# Mutating a minibinder against an AraC family regulator

A phenylalanine sits on a strand near the start of the target, flanked by leucines, with binder strands running along both sides. The target is an AraC family transcriptional regulator from Rhodospirillales, possibly just one domain of it. The 70-residue minibinder meets it with three strands, a helix and several loops.

Target sequence: MIGAVTTHSLFLDPALAGGMPDRCQVVGLSPFIRTLVARAVDVPADYDPDSHDGAVMALVRYEMLHLPAQPLTVPFPASPALAERCRRFLQRPLVHETIEHWCDGLGISRRAFTRQFRRETGLSFLEWRQRACLAAALPRLVAGEPVTSVAIDLGYDNPAAFTAMFKRVLGSSPRAYLKGSA

Starting binder: RRPPEAYAVAPYEDDDVYPLDLVEPETDDPVERLLLADEANQALREEYERNPPPRPRGGFSVRRRRWRRR

Predicted structure:
Amino acid sequence: MIGAVTTHSLFLDPALAGGMPDRCQVVGLSPFIRTLVARAVDVPADYDPDSHDGAVMALVRYEMLHLPAQPLTVPFPASPALAERCRRFLQRPLVHETIEHWCDGLGISRRAFTRQFRRETGLSFLEWRQRACLAAALPRLVAGEPVTSVAIDLGYDNPAAFTAMFKRVLGSSPRAYLKGSA
Amino acid sequence: RRPPEAYAVAPYEDDDVYPLDLVEPETDDPVERLLLADEANQALREEYERNPPPRPRGGFSVRRRRWRRR
């Protein structure tokens, strides 16, 4: 079953927006930040900055500027054509899909693709592809599926190659990561 | 436990207002979360293009919304 999405839209004066995310990012929302944002919904747009409401809004802004980076970020590009291609990849991720294959389907040069993809995601295609594969792998590993089965389905020639990539991106082997994350 | 994750997106460029959207898919499946976040980003862009947000007056406001698949 596909679930719903909740959004909290912050409509900022551009003078207050310096340093805010300007592209898609995965961020961590602690219970504290979630409570602040939920409280801010009740603050009228013309709030008094010197009031309790003003203090809440100032703290919300501060927390948005300092959101912690998440270790497994898989951002979507803004361009509809690139986003659609990323969407298709995520439905059946294969670690060895090439830039050439994507560029041929998109009808753009590799140079144009590389520049645009990095601009819109903050990642190279290789980095993005690895993170997308890990996003697909993690729930299967948590559910107890063998590393070998997951690696094969992602197109790795052997489990050692998958384990090396996993450790390079996430900092520990799949076995160590799952024990430390439980 | 891992910290809860959300997607911060800036779907709209305007001189008068800077929308920053925190997108939280309800599913725990990381791939579905990415797909739903992208769908929400596209829907927000389309909405802001049709109905630009009101200009804030030296501050900002926060609006909560719930989206369902069509």

All structures here, and all verdicts on binding, are computed rather than measured. Each mutant is made from the current lead, initially the starting binder, and compared with it. Residues belong to the binder unless marked as the target's.

## Mutant 1

Problem: With leucine in place of both Asp15 and Asp21, and histidine in place of Leu22, is the binder predicted to bind worse than the current lead?

Solution: Yes, far worse. On the second strand, Leu21 cannot make aspartate's hydrogen bond to target Ser9. His22 loses the backbone bond to target His8 and the greasy contacts with target Leu10 and Met64, suggesting disturbed strand pairing. Loop position 15 hardly engages either way.

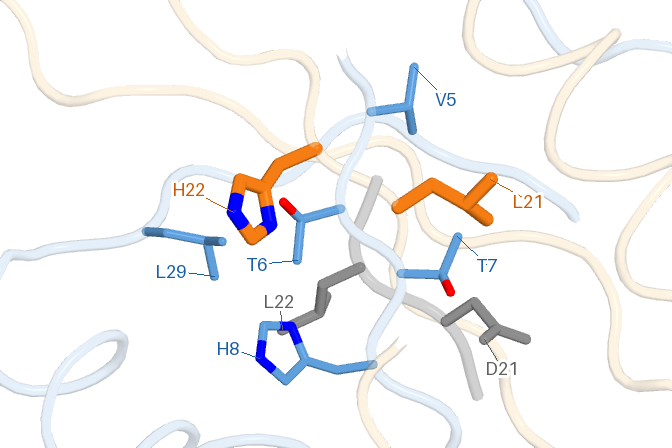
His22 and Leu21 near target Thr7, His8 and Leu29, with the old binder laid onto the new pose (old side chains gray, new ones orange, target residues blue). Throughout, dashed lines are the polar contacts of just the one model drawn; only those that persist from model to model count as bonds in the text.

## Mutant 2

Problem: Going by predicted binding, would I regret ordering phenylalanine in place of Ala6, histidine in place of Tyr7 and histidine in place of Leu22?

Solution: Probably; predicted binding falls sharply, and no reliable complex emerges. In the lead, first-strand Ala6 and Tyr7 touch target Leu29 and Val26, respectively. His22 recurs and is a suspect, though crowding by Phe6 is also possible.

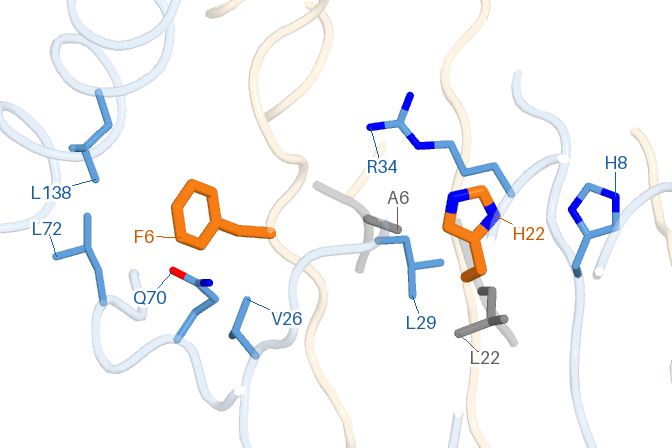
His22 and Phe6, shown with target His8, Val26, Leu29 and Arg34.

## Mutant 3

Problem: True or false: with alanine in place of Leu20, glycine in place of Gln42 and glutamate in place of Arg63, predicted binding falls below the lead's.

Solution: True, by a wide margin, and the pose is uncertain. Alanine probably cannot fill Leu20's space against target Met20 and Pro21. Glu63 reverses a third-strand charge beside target Phe11, while Gly42 may loosen the helix.

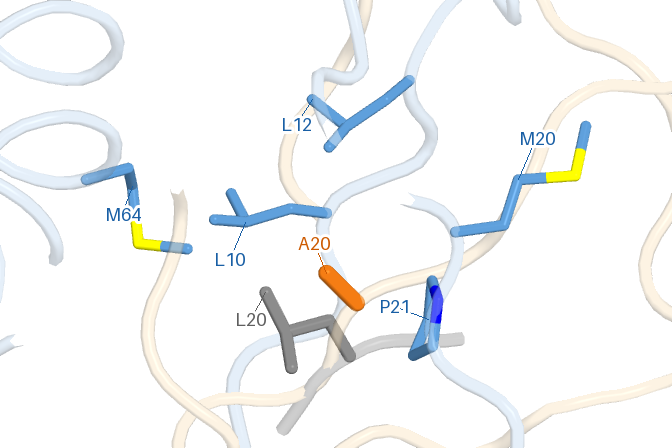
Ala20 with target Leu10, Leu12, Met20, Pro21 and Met64.

## Mutant 4

Problem: Is the binder expected to be worse with glutamate in place of Asp16, glycine in place of Arg63 and leucine in place of Arg65?

Solution: Yes, much worse. Positions 63 and 65 keep their backbone bonds to target Ser9 and Thr7, but Gly63 has no side chain to cover target Phe11. Glycine also makes strands floppier, which may contribute. Loop position 16 stays peripheral.

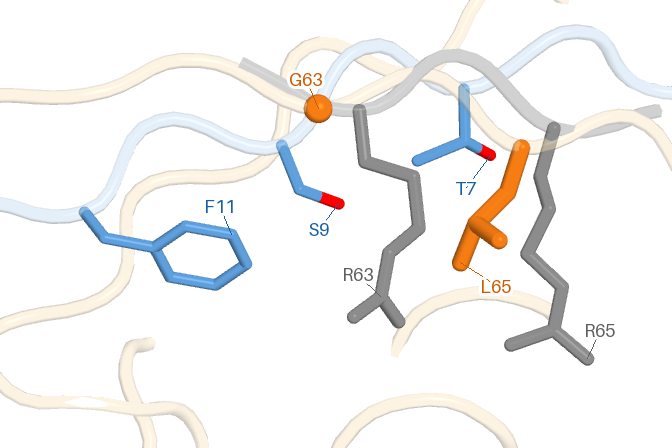
Gly63 and Leu65 with target Thr7, Ser9 and Phe11.

## Mutant 5

Problem: Do the predictions give cause to regret leucine in place of both Glu5 and Ala8, with tryptophan in place of Gly59?

Solution: Not really; predicted binding is about unchanged, and the lead stays. The leucines preserve the first strand's contacts with target Val26, Pro21 and Val27. Loop residue Trp59 reaches target Leu16, Ala58 and Arg61, but neighboring Gly58 loses its bond to target Asp13. Gains and losses may cancel.

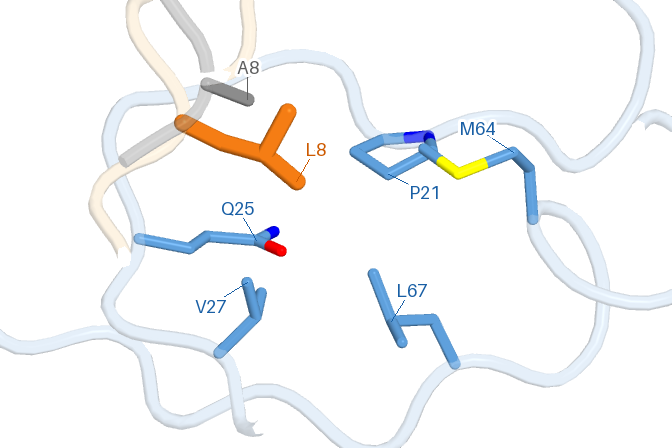
Leu8 with target Pro21, Gln25, Val27 and Met64.

## Mutant 6

Problem: True or false: tyrosine in place of Ala10, glutamine in place of Gly58 and tyrosine in place of Arg63 lower predicted binding.

Solution: True, it is predicted to bind less well. Tyr10 still touches target Asp22, and Tyr63 still covers target Phe11. Gln58 trades a backbone bond to target Asp13 for one to target Tyr47. The contacts offer no clear explanation.

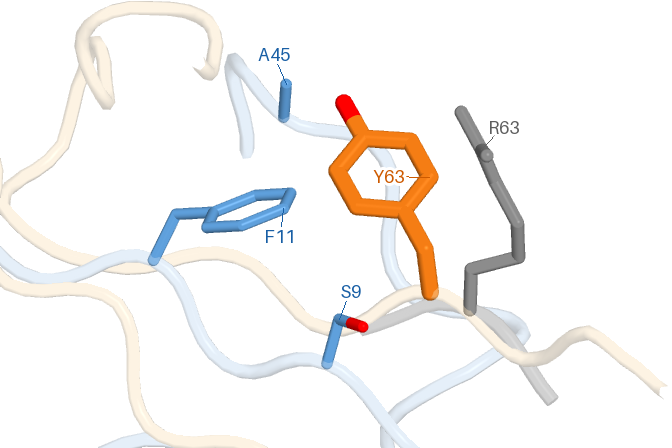
Tyr63 with target Ser9, Phe11 and Ala45.

## Mutant 7

Problem: Does the binder model as worse with aspartate in place of Pro4, arginine in place of Leu20 and lysine in place of Arg64?

Solution: Yes, considerably worse. Asp4 keeps its backbone bond to target Leu29, and Lys64 keeps arginine's contacts. Arg20 adds hydrogen bonds to the backbone of target Met20 and Pro21, but these may not repay the cost of putting a charge in a nonpolar spot.

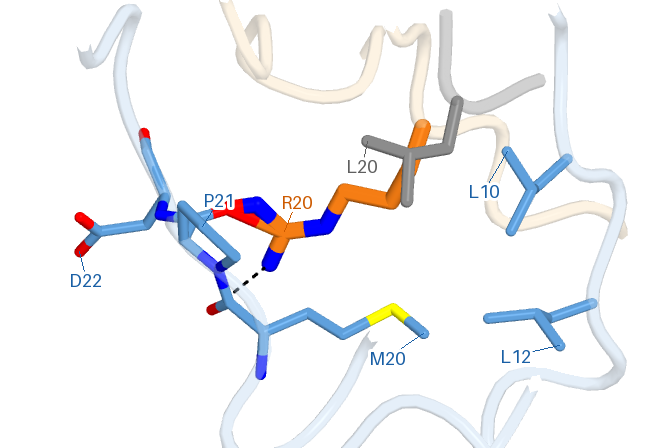
Arg20 with target Leu10, Leu12, Met20 and Pro21.

## Mutant 8

Problem: On predicted binding, is phenylalanine in place of both Tyr7 and Tyr18, with serine in place of Leu20, an order I'd regret?

Solution: Probably; the predicted loss is large, with no dependable pose. Phe18 lacks the hydroxyl that bonds to the backbone of target Pro21, and Phe7 removes another hydroxyl. Small, polar Ser20 is a likelier culprit, since alanine and arginine there also accompany steep losses.

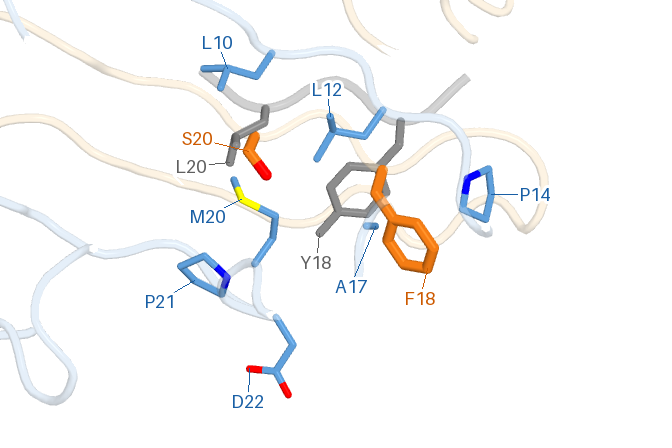
Phe18 and Ser20 with target Leu12, Ala17, Met20 and Pro21.

## Mutant 9

Problem: True or false: with alanine in place of Leu34, leucine in place of Phe60 and glutamate in place of Arg64, the binder is predicted to trail the lead.

Solution: False; predicted binding improves, and this becomes the current lead. On the third strand, Leu60 keeps the hydrophobic contacts with target Leu10, Leu12, Met57 and Val60, giving up target Arg61. Glu64 gains a hydrogen bond to target His8. In the helix, Ala34 retains target Phe76 but releases target Val74, whose backbone now bonds to Tyr7. Smaller side chains may let the binder settle better, but no single mutation can be credited.

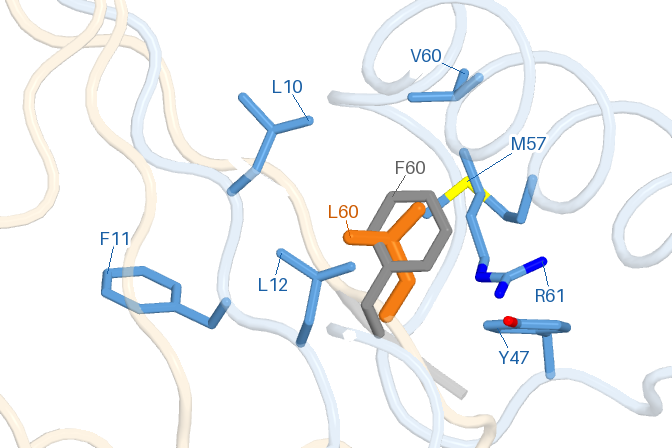
Leu60 with target Leu10, Leu12, Met57, Val60 and Arg61.

## Mutant 10

Problem: Is predicted binding worse with lysine in place of Glu26, tyrosine in place of Glu32 and phenylalanine in place of Tyr48?

Solution: Yes, drastically, and the binder cannot be placed with confidence. In the lead, loop residue Glu26 pairs with target Ala4, and helical Glu32 touches target Ile2. Phe48 cannot make tyrosine's hydrogen bond to target Ser9. That loss or the altered charge could be responsible.

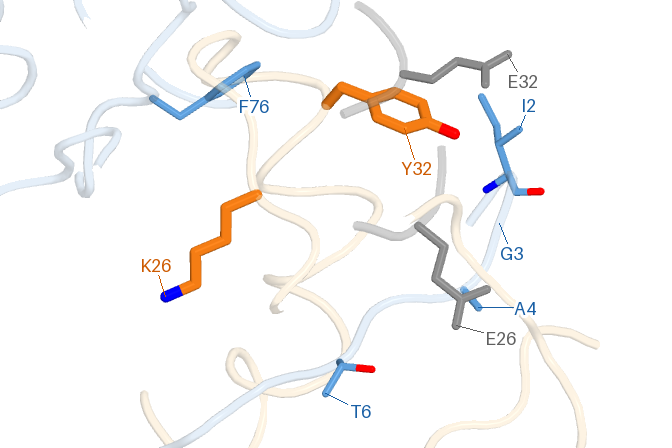
Lys26 and Tyr32 near target Ile2, Gly3 and Ala4, with the mutant laid onto the earlier design's pose.

## Mutant 11

Problem: Would the predictions make me regret lysine in place of both Val9 and Leu22, with glutamate in place of Asp16?

Solution: Probably; modelled binding drops steeply, leaving no trustworthy pose. Val9 ordinarily rests against target Cys24, while Asp16 only grazes the target. Lys22, like histidine before it, puts a polar group where hydrophobic leucine seems preferred.

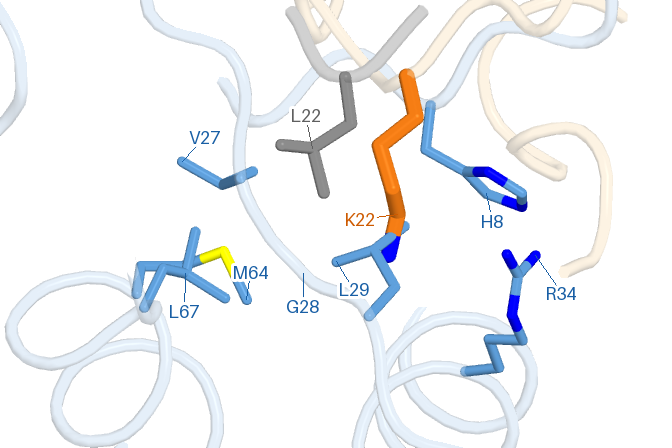
Lys22 near target His8, Leu29 and Met64, with the mutant laid onto the earlier design's pose.

## Mutant 12

Problem: True or false: glutamate in place of Val9, asparagine in place of Pro56 and leucine in place of Arg65 weaken predicted binding.

Solution: True, greatly, and the complex is unresolved. Pro56 normally lies against target Phe11 and Leu12, and asparagine may sacrifice both that fit and the loop's stiffness. Glu9 and Leu65 also alter strands that pair with the target, so the cause remains open.

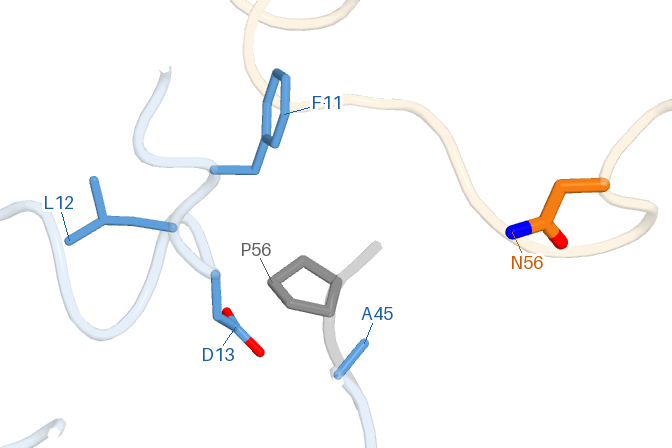
Asn56 near target Phe11, Leu12 and Asp13, with the mutant laid onto the earlier design's pose.

## Mutant 13

Problem: Is a worse binder predicted with leucine in place of both Val9 and Arg68, and valine in place of Glu32?

Solution: Yes, far worse, with no convincing pose. Arg68 only brushes target Ala4 in the lead, and the old contacts explain little. Charged and nonpolar replacements of Val9 all accompany losses, perhaps because branched valine suits a strand. Glu32 is another recurring suspect.

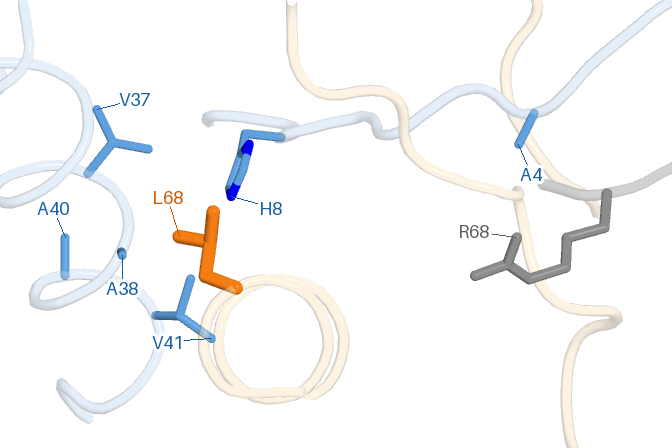
Leu68 with target Ala4, His8, Val37 and Val41, with the mutant laid onto the earlier design's pose.

## Mutant 14

Problem: Judging by computed binding, would I regret arginine in place of Asp38, tryptophan in place of Gly58 and leucine in place of Arg63?

Solution: Probably; computed binding is much poorer and the pose unreliable. Helical Asp38 forms a salt bridge with target Arg87, which arginine would likely repel. Trp58 may crowd a loop bonded to target Ala45 and Tyr47, and Arg63 is again missing from beside target Phe11.

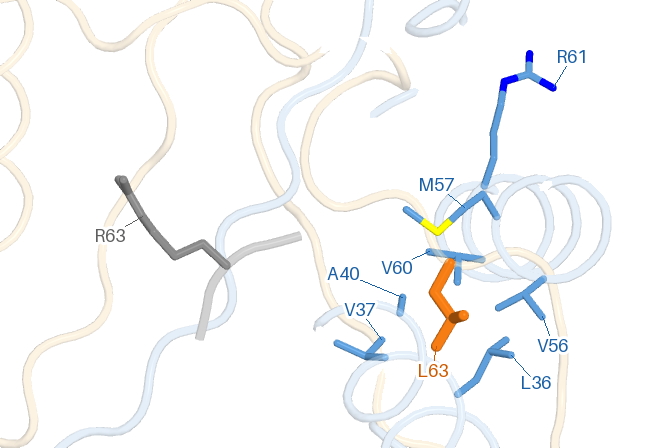
Leu63 with target Val37, Ala40, Met57 and Val60, with the mutant laid onto the earlier design's pose.

## Mutant 15

Problem: True or false: with phenylalanine in place of both Leu36 and Leu60, and lysine in place of Arg57, the binder is expected to bind less well.

Solution: True, the prediction is worse. Helical Phe36 loses target Ile2 and Val5, and loop residue Lys57 loses the salt bridge to target Asp46. Phe60 regains target Arg61, but Tyr7's bond to target Val74 and Leu20's contact with target Met64 vanish. Both arrived with Leu60, hinting that leucine fits better.

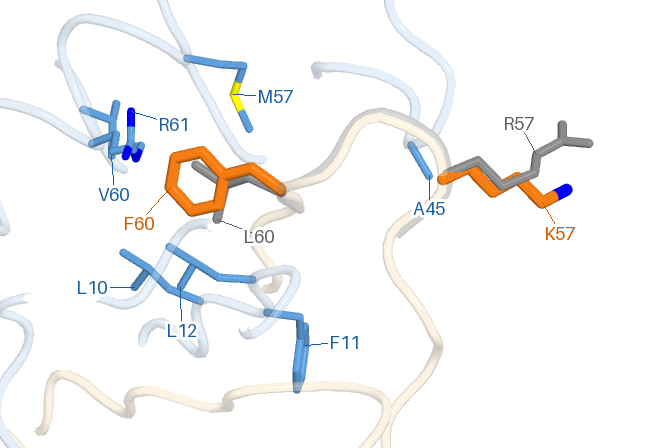
Phe60 and Lys57 with target Leu10, Leu12, Ala45, Met57 and Arg61.

## Mutant 16

Problem: Does predicted binding suffer with histidine in place of Gln42, alanine in place of Gly58 and tyrosine in place of Arg66?

Solution: Yes, severely. None of the new residues holds a lasting contact. Position 58 loses its backbone bonds to target Ala45 and Tyr47, and third-strand position 66 its bond to target Thr6. Gln42 was marginal already. The loop may need glycine's flexibility, which would fit the glutamine and tryptophan results too.

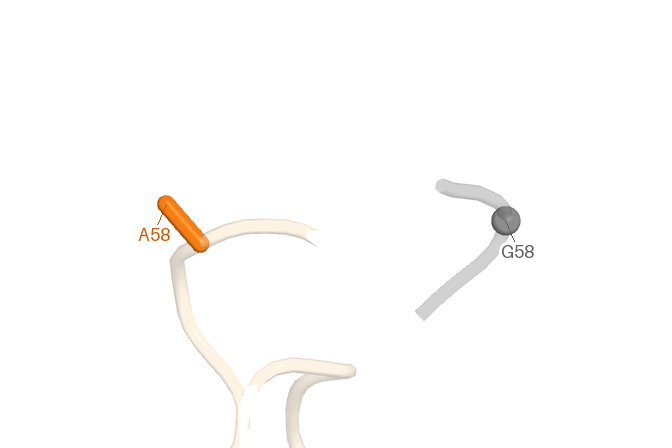
Ala58, with the old binder laid onto the new pose and no target residue near enough to draw.

## Mutant 17

Problem: Is histidine in place of Tyr7, with isoleucine in place of Pro19 and glutamate in place of Asp21, a regrettable order by predicted binding?

Solution: Not really; the prediction is about level, so the lead stays. Ile19 still meets target Phe11, and Glu21 preserves the hydrogen bond to target Ser9, probably because it remains a carboxylate. His7 keeps target Val26 but loses target Cys24 and Val74, so those contacts appear dispensable here.

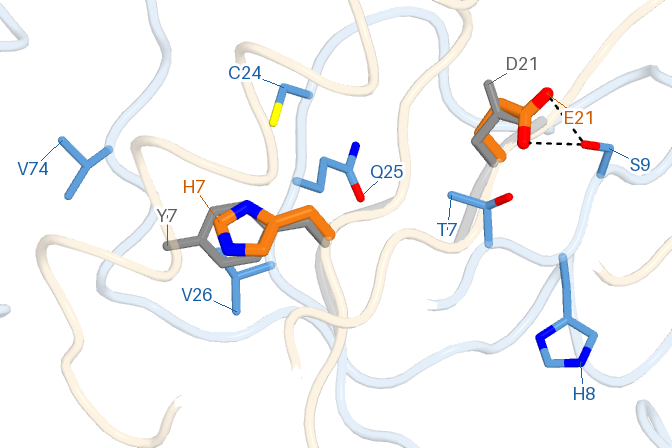
His7 and Glu21 with target Ser9, Cys24, Val26 and Val74.

## Mutant 18

Problem: True or false: arginine in place of both Tyr18 and Ser61, with valine in place of Pro19, leaves predicted binding below the lead's.

Solution: False; it is predicted to bind better and becomes the lead. Arg18 keeps the backbone bond to target Leu12 and touches target Pro14 and Ala17, losing the bond to target Pro21. Val19 stays against target Phe11 and may suit the strand better than proline. Arg61 gives up target Ala45 and lies against that same phenylalanine, where its long side chain may add cover. The mutations share the credit.

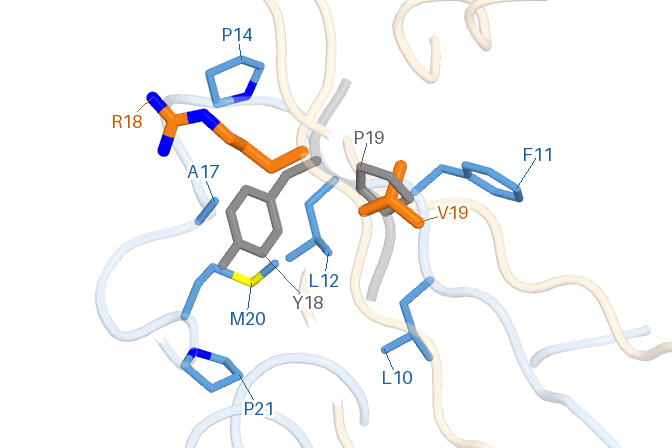
Arg18 and Val19 with target Phe11, Leu12, Pro14 and Ala17.

## What this target wants

The best design is mutant 18, which also carries the mutations of mutant 9. Its modelled interface is confident, and its predicted binding is far better than the starting binder's.

Final binder: RRPPEAYAVAPYEDDDVRVLDLVEPETDDPVERALLADEANQALREEYERNPPPRPRGGLRVRERRWRRR

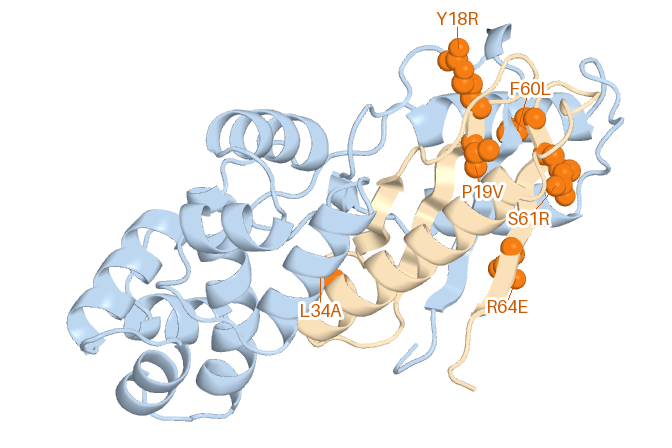
The final complex, with the target pale blue, the binder pale orange and side chains that differ from the start as orange spheres.

Because mutations come in groups, preferences at single positions are inferences. The predictions favor backbone pairing along both sides of the target strand running from Val5 to Leu12, with the binder's first strand paired to target Gln25 and Val27. Around target Phe11 they favor nonpolar Val19 and Pro56, aromatic Tyr48, and the long side chains of Arg61 and Arg63.

They also favor leucine at binder positions 20, 22 and 60, facing the hydrophobic surface formed by target Leu10, Leu12, Met20, Met57 and Met64. Carboxylates suit position 21 beside target Ser9, position 38 beside target Arg87 and position 64 beside target His8. Small Ala34 and long Arg18 both appear in improved designs.

The predictions argue against small or polar residues at 20, polar ones at 22, a positive charge at 38, and replacing Val9, Gly58 or Arg63. Added bulk, even when it makes new contacts, does not reliably improve predicted binding.